User: The target is a CheY-like receiver domain from an Owenweeksia hongkongensis response regulator, and the binder is an 82-residue minibinder. How does the starting design sit on it?

Target: MKIMLVDDKDISNFIMRKFIEIRKPDATVKEFTDPAEAFNGINDFNPDIIFLDLNMPIMNGWQFLDKMLTDKLSQKVAILTSSTSNEDMEKSKSYGNVVNFYVKPLTPDELARVFADLNTQS

Starting design: MSPEEKEKERLKLLKALKEILEELLKGFEKAKKKFKEAKEKRKKAPKTEKKEEKAKEEEALRQVEAVFLLIKEVREMIRRNQ

In silico complex, binder last:
């Protein structure tokens, strides 16, 4: 399983990487604090899922998702953000490749659910 | 699986868990420092910014809690496999 983490905050990526190492130790993980660099790496890495923060400088998560649509990239995205906005949650539903919307950081139980959902969608 | 293969896998898992724990302990100290900094920044923030700074403080606290829970989980996994 190949996992991409996109969050401008190092600590958010660190927490997610440790969750993955404990629960899915065979996964290949690439983390990025620069969303443009992450985006340019999508085709070569071809992640099974992208964990995407919304609130990033220069290129936010919505712009990232819009660019994926323009370039016809269909990789699955789980939004992992500090936003508790119902507007953000409802907006995320308009993106066909967004499979989940979570408030970061995930709890261990929420992470277990994320990986359970990925196995059933495969 | 032979008893010898099970023992090798157990020792490999223990080594990986101890390395994860070491990194988590360092990350925990960093997360606590960031939480303290976010709390002080909220206290000093002008009224117009207090909501935003409170949200940042709450996020930093959740990060401390997440790392702490991971430490607890890893310590239990180590205990079960010793």
């Amino acid at each position: 399983m190949k996992i991409m983490l996109v969050d401008d905050k190092d600590i958010s990526n660190f927490i997610m990487r440790k969750f993955i190492e404990i629960r899915k130790p065979d996964a290949t993980v690439k983390e990025f604090t620069d969303p443009a660099e992450a985006f340019n790496g999508i085709n070569d890495f071809n992640p099974d899922i992208i964990f995407l923060d919304l609130n990033m400088p220069i290129m936010n998560g919505w712009q990232f998702l819009d660019k994926m649509l323009t370039d016809k990239l269909s990789q699955k995205v789980a939004i992992l953000t500090s936003s508790t906005s119902n507007e953000d949650m409802e907006k995320s539903k308009s993106y066909g490749n967004v499979v989940n919307f979570y408030v970061k950081p995930l709890t261990p139980d929420e992470l277990a659910r994320v990986f359970a959902d990925l196995n059933t969608q495969s | 699986m032979s008893p010898e293969e099970k023992e090798k896998e157990r020792l490999k898992l223990l080594k990986a868990l101890k390395e994860i724990l070491e990194e988590l302990l360092k990350g925990f100290e960093k997360a606590k420092k960031k939480f303290k900094e976010a709390k002080e920044k909220r206290k000093k923030a002008p009224k117009t910014e207090k909501k935003e700074e409170k949200a940042k403080e709450e996020e930093a606290l959740r990060q401390v809690e997440a790392v702490f829970l991971l430490i607890k989980e890893v310590r239990e996994m180590i205990r079960r496999n010793q």

Advisor: All structures and binding outcomes here are computed, with nothing measured. Two binder helices lie against the target. On helix 1, Ile20 touches target Ile22, Leu24 meets target Phe14 and Lys18, and Glu23 forms a salt bridge with that lysine. On helix 2, Gln63, Ala66, Val67 and Leu70 cover a hydrophobic strip of target Ile11, Ile15, Phe19 and Ile22. Salt bridges flank the strip, joining binder Glu59 to target Lys104 and binder Glu73 to target Arg23.

User: What does the first step, Glu59Arg in the binder, do?

Advisor: It is strongly disfavored by the calculation. Glutamate rests against target Ser82 and pairs with Lys104, whereas the arginine variant cannot be placed reliably. A positive side chain facing that lysine probably turns attraction into repulsion.

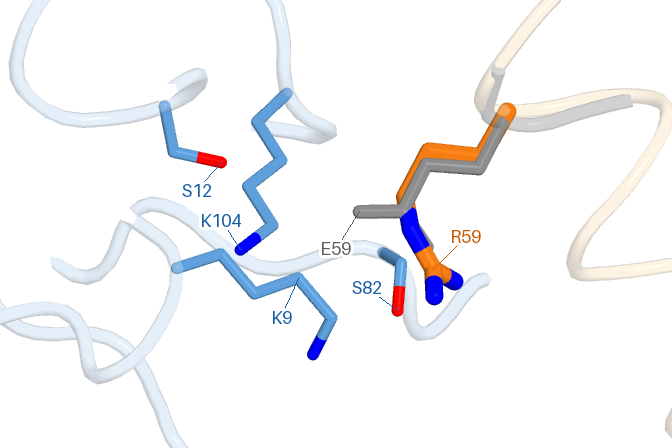
Glu59Arg overlaid on the earlier pose, with the old side chain gray, the new one orange, and target Lys9, Ser12, Ser82 and Lys104 blue. Throughout, dashed lines are the polar contacts of just the one model drawn; only those that persist from model to model count as bonds in the text.

User: And Val74Ala, on helix 2?

Advisor: The calculation favors it, making this the best design so far. Valine presses against target Ile22; alanine only grazes it, and binder Glu73 now reaches it. The smaller side chain may let the helix settle more comfortably.

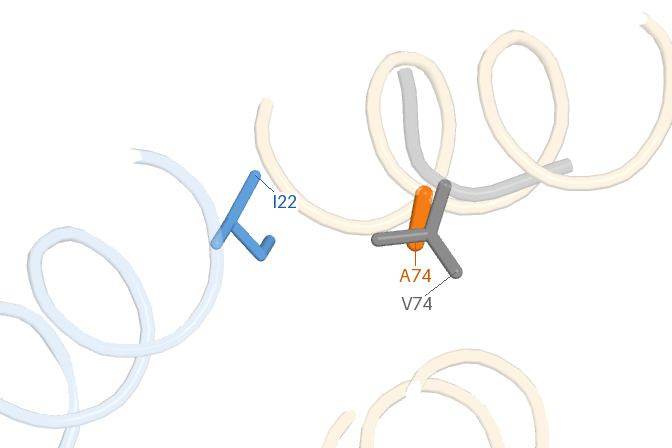
Val74Ala beside target Ile22.

User: What about Leu70Phe, a turn away?

Advisor: This mutation is heavily disfavored. Leucine nestles against target Ile15 and Phe19, and with phenylalanine no dependable pose emerges. Both are hydrophobic, so the ring's size or shape is the likely problem.

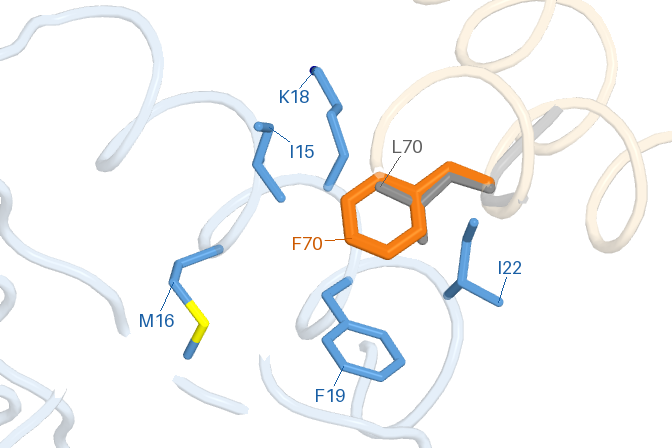
Leu70Phe overlaid on the earlier pose, among target Ile15, Phe19 and Ile22.

User: How does Glu73Lys fare?

Advisor: The calculation disfavors it by a wide margin. Glutamate lies against target Ile22 and bridges to Arg23. With lysine the binder docks differently, and the new residue touches target Pro105 and hydrogen-bonds to the backbone of Lys104. Reversing the charge plausibly removes an anchor for the original pose.

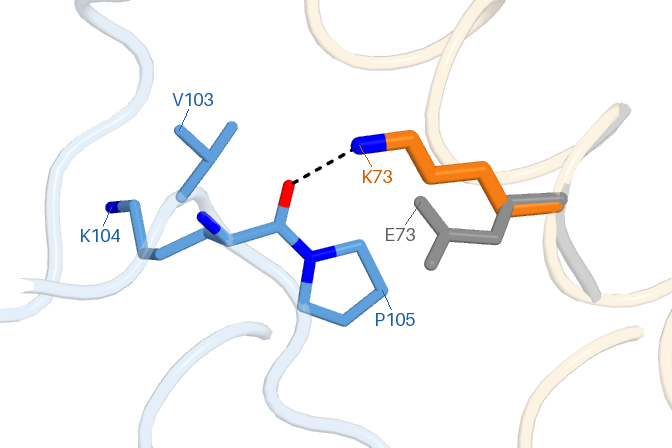
Glu73Lys near target Val103, Lys104 and Pro105, with the old binder overlaid on the new pose.

User: What does Glu59Arg do with Ala74 in place?

Advisor: Again it is sharply disfavored. Here glutamate contacts target Lys9, hydrogen-bonds to Ser82 and pairs with Lys104, while arginine leaves the docking uncertain. A site between lysines seems ill suited to another positive charge.

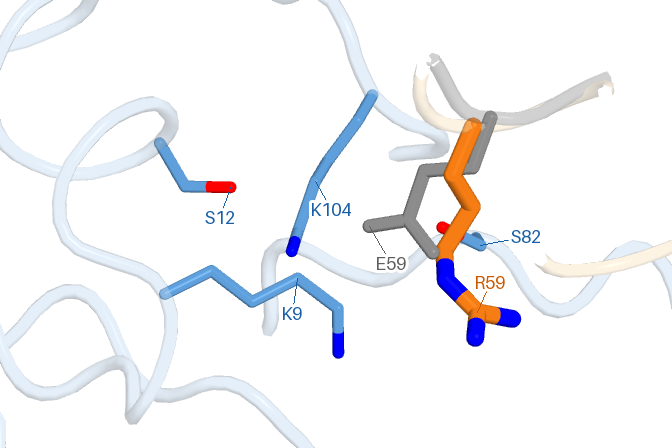
Glu59Arg overlaid on the earlier pose, near target Lys9, Ser82 and Lys104.

User: And Glu73Gln?

Advisor: It is strongly disfavored by the calculation. The glutamate's salt bridge to target Arg23 gives way to a complex with no trustworthy arrangement. Glutamine is similar in size but neutral, which, together with the lysine result, suggests that the negative charge matters.

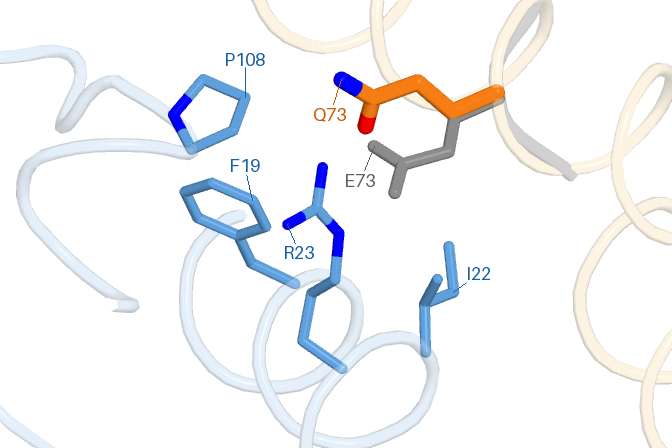
Glu73Gln overlaid on the earlier pose, near target Phe19, Ile22 and Arg23.

User: On helix 1, what happens with Leu24Phe?

Advisor: The calculation heavily disfavors this step. Leucine fits against target Phe14 and Lys18, but the phenylalanine variant finds no convincing position. There may be too little room for a rigid ring.

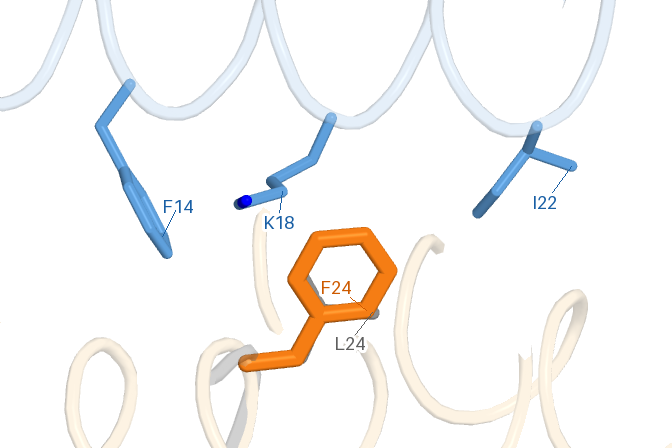
Leu24Phe overlaid on the earlier pose, facing target Phe14, Lys18 and Ile22.

User: How about Glu59Ser?

Advisor: It is disfavored, though less severely than arginine. Serine keeps none of glutamate's contacts with target Lys9, Ser82 and Lys104. A short, neutral side chain presumably gives up the attraction without adding repulsion.

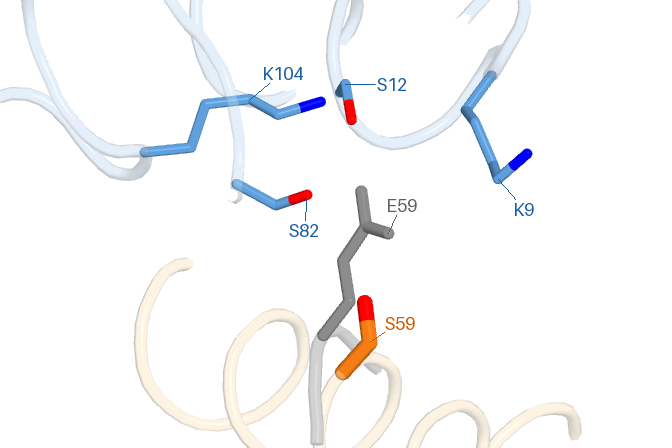
Glu59Ser with target Lys9, Ser82 and Lys104.

User: What comes of Ile20Asp, on helix 1?

Advisor: The calculation disfavors it. Isoleucine leans on target Glu21 and Ile22; aspartate instead forms a salt bridge with Lys18 but sits near the negative Glu21. Binder Glu23 trades its packing against target Lys18 and its closeness to Glu21 for contact with Phe14 and a bridge to Arg17, and binder Ala66 reaches target Phe19. These gains apparently cannot offset the lost hydrophobic contact and new repulsion.

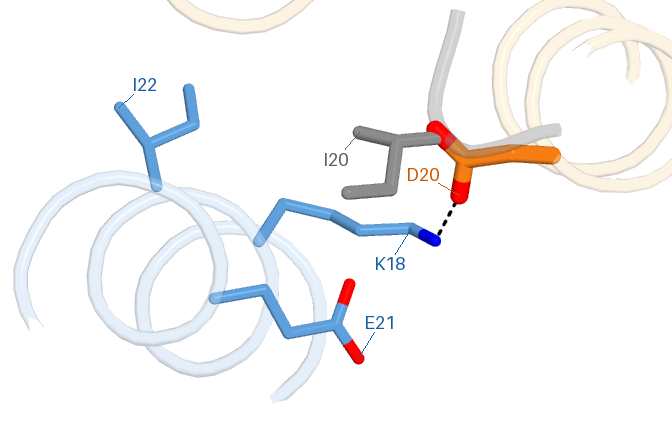
Ile20Asp beside target Lys18, Glu21 and Ile22.

User: And Lys30Tyr, further along that helix?

Advisor: This one is favored by the calculation and joins Val74Ala in the best design so far. Lysine has no lasting contact with the target, while tyrosine lies against target Asp10 and Ile11 and hydrogen-bonds to Asp10. A ring tipped with a hydroxyl seems well matched to this partly polar, partly hydrophobic edge.

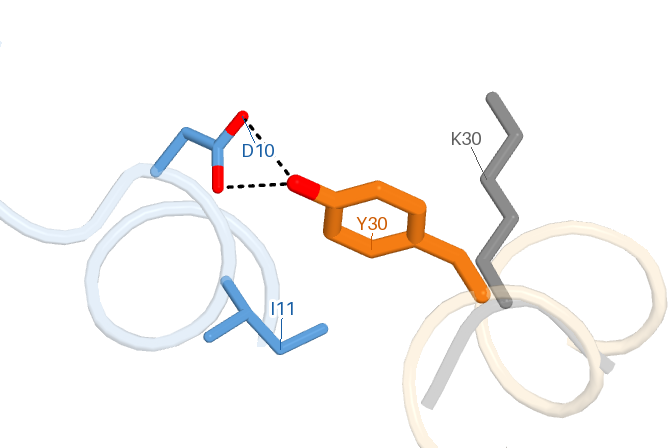
Lys30Tyr with target Asp10 and Ile11.

User: What does Phe28Leu do?

Advisor: The calculation is essentially indifferent, so Phe28 stays. Neither side chain at this helix 1 position consistently meets the target. Elsewhere, binder Glu59 loses its bridge to target Lys104, and binder Gln63 its hydrogen bond to target Ser12. The contacts don't explain why those losses cost so little.

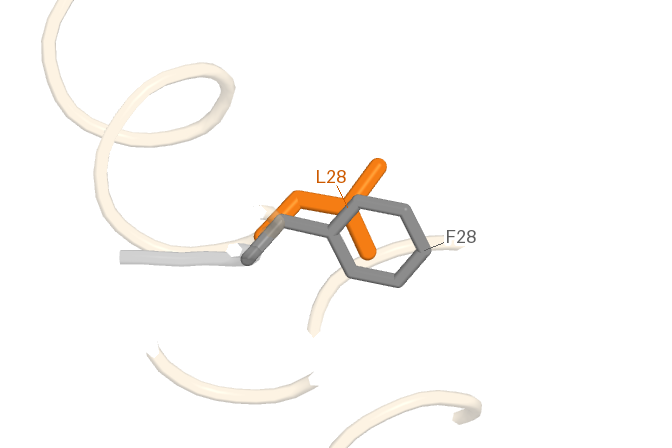
Phe28Leu, with no target residue near enough to draw.

User: How does Glu23Gln turn out?

Advisor: It is disfavored by a large margin. Glutamate rests on target Lys18 and pairs with its charge, despite the nearby target Glu21; with glutamine the binder's placement is unreliable. In this design, the salt bridge may help hold the pose.

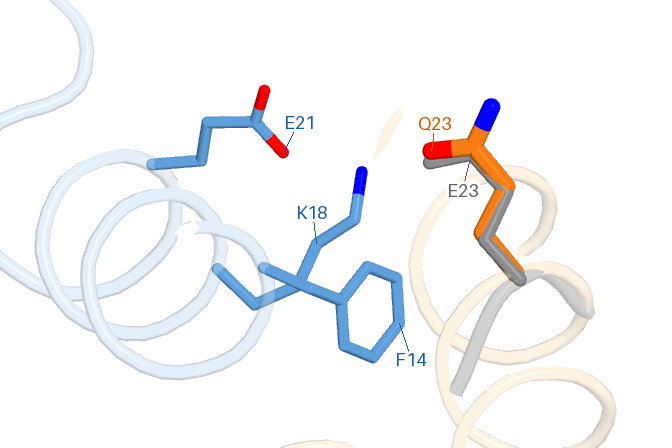
Glu23Gln overlaid on the earlier pose, near target Phe14, Lys18 and Glu21.

User: And Glu23Trp?

Advisor: The calculation strongly disfavors that too. No credible docking replaces the one in which glutamate pairs with target Lys18. Tryptophan removes the charge and adds bulk, and either could contribute.

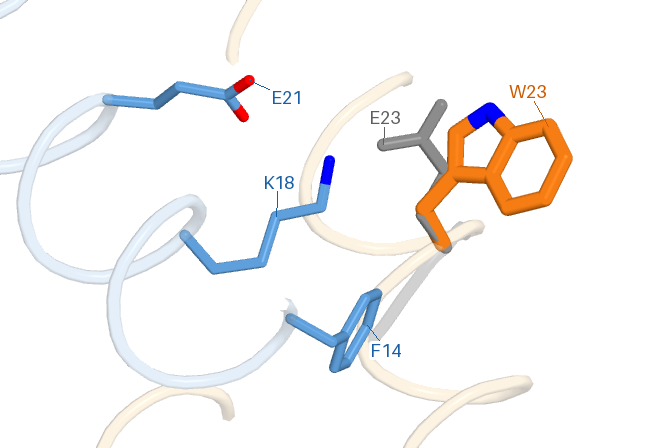
Glu23Trp overlaid on the earlier pose, near target Phe14, Lys18 and Glu21.

User: What about Lys34Leu, also on helix 1?

Advisor: Favored by the calculation, it is carried forward with Tyr30 and Ala74. Lysine makes no persistent target contact, but leucine settles against target Ile11. It probably extends the hydrophobic cover over a residue that binder Tyr30 also touches.

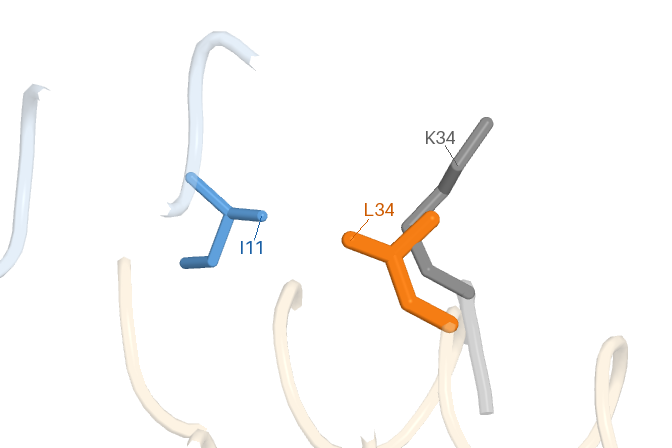
Lys34Leu beside target Ile11.

User: What does Glu23Gln do in this design?

Advisor: This time it is neither favored nor disfavored, and Glu23 is kept. Glutamine still lies against target Lys18, with a hydrogen bond replacing the salt bridge, and puts no negative charge near Glu21. Only Lys34Leu separates this from the earlier glutamine variant, so the added contact may make the pose less dependent on that bridge.

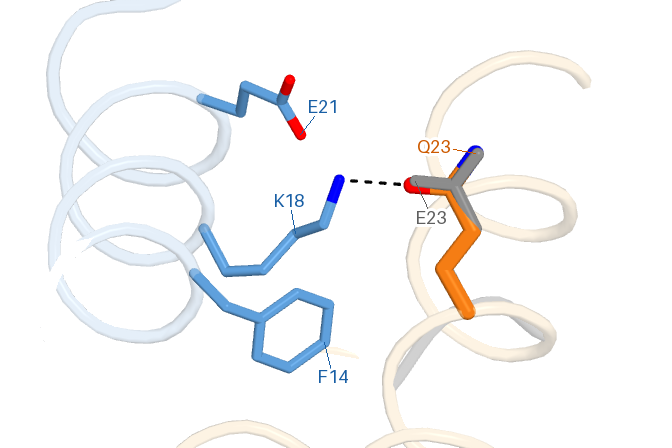
Glu23Gln with target Phe14, Lys18 and Glu21.

User: And Glu4Gly, near the binder's N-terminus?

Advisor: The calculation rates it about level with the best design so far, and it is not adopted. Neither residue engages the target in a lasting way, which likely explains the indifference.

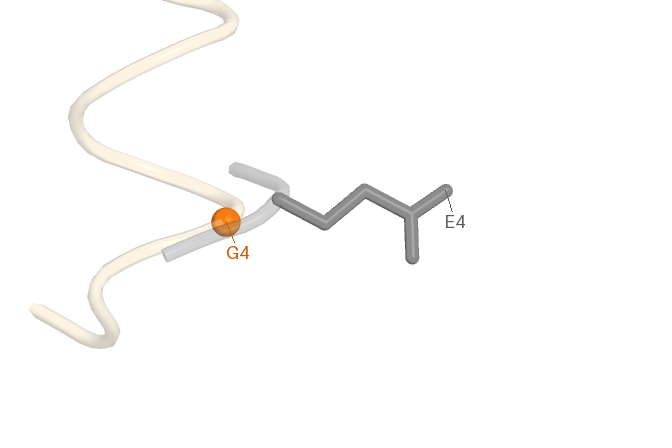
Glu4Gly, with no target residue near enough to draw.

User: How does Met77His, on helix 2, fare?

Advisor: It is strongly disfavored by the calculation. Methionine only brushes target Ile22, yet the histidine variant has no dependable pose. A polar ring may suit that hydrophobic spot poorly, but so light a contact doesn't explain so large an effect.

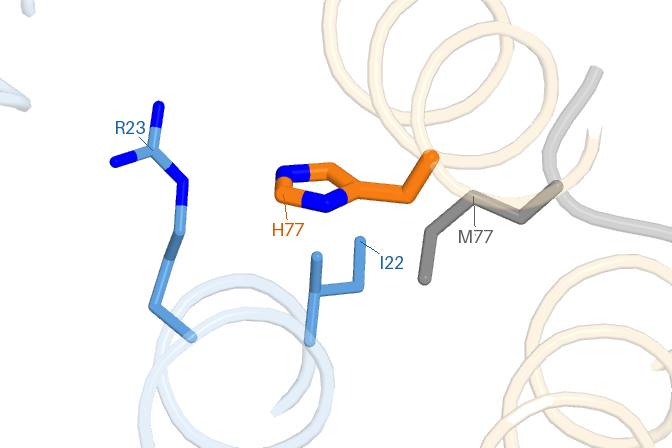
Met77His near target Ile22 and Arg23.

User: Which design is best overall?

Advisor: The one carrying Lys30Tyr/Lys34Leu/Val74Ala. The calculation strongly favors it over the start and predicts its interface with confidence.

Final design: MSPEEKEKERLKLLKALKEILEELLKGFEYAKKLFKEAKEKRKKAPKTEKKEEKAKEEEALRQVEAVFLLIKEAREMIRRNQ

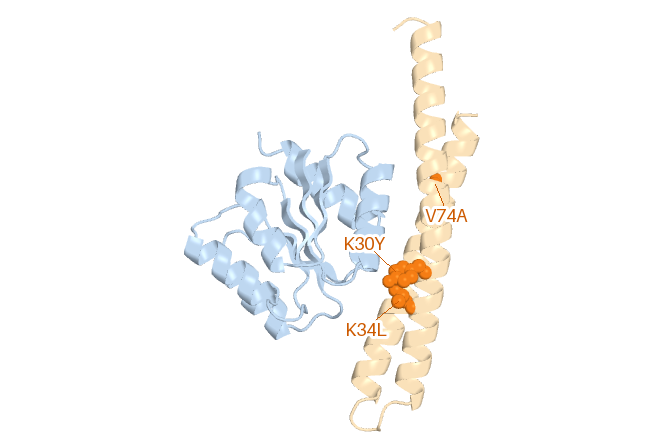
The whole final complex, with the target pale blue, the binder pale orange and the side chains changed by Lys30Tyr/Lys34Leu/Val74Ala as orange spheres.

User: So what does this target want from a binder?

Advisor: The predictions favor a closely fitted, mostly hydrophobic face along the target helix running from Ile11 to Ile22. Binder Ile20, Leu24 and Leu70 supply aliphatic side chains there, and position 74 does better with alanine than valine. Binder Gln63, Ala66 and Val67 cover target Ile15, and binder Arg62 meets target Pro105, though no step tests these positions. Tyrosine at binder position 30 and leucine at 34 each improve predicted binding, apparently by extending the interface around target Ile11.

Around that face, the predictions favor binder glutamates opposite the target's positive charges: Glu59 for Lys104, Glu73 for Arg23 and Glu23 for Lys18. Glutamine is tolerated at 23 only in the design containing Leu34.

They argue against reversing or removing the charge at binder positions 59 and 73, and against phenylalanine at 24 or 70, tryptophan at 23, histidine at 77 and aspartate at 20, even though that aspartate gains a salt bridge.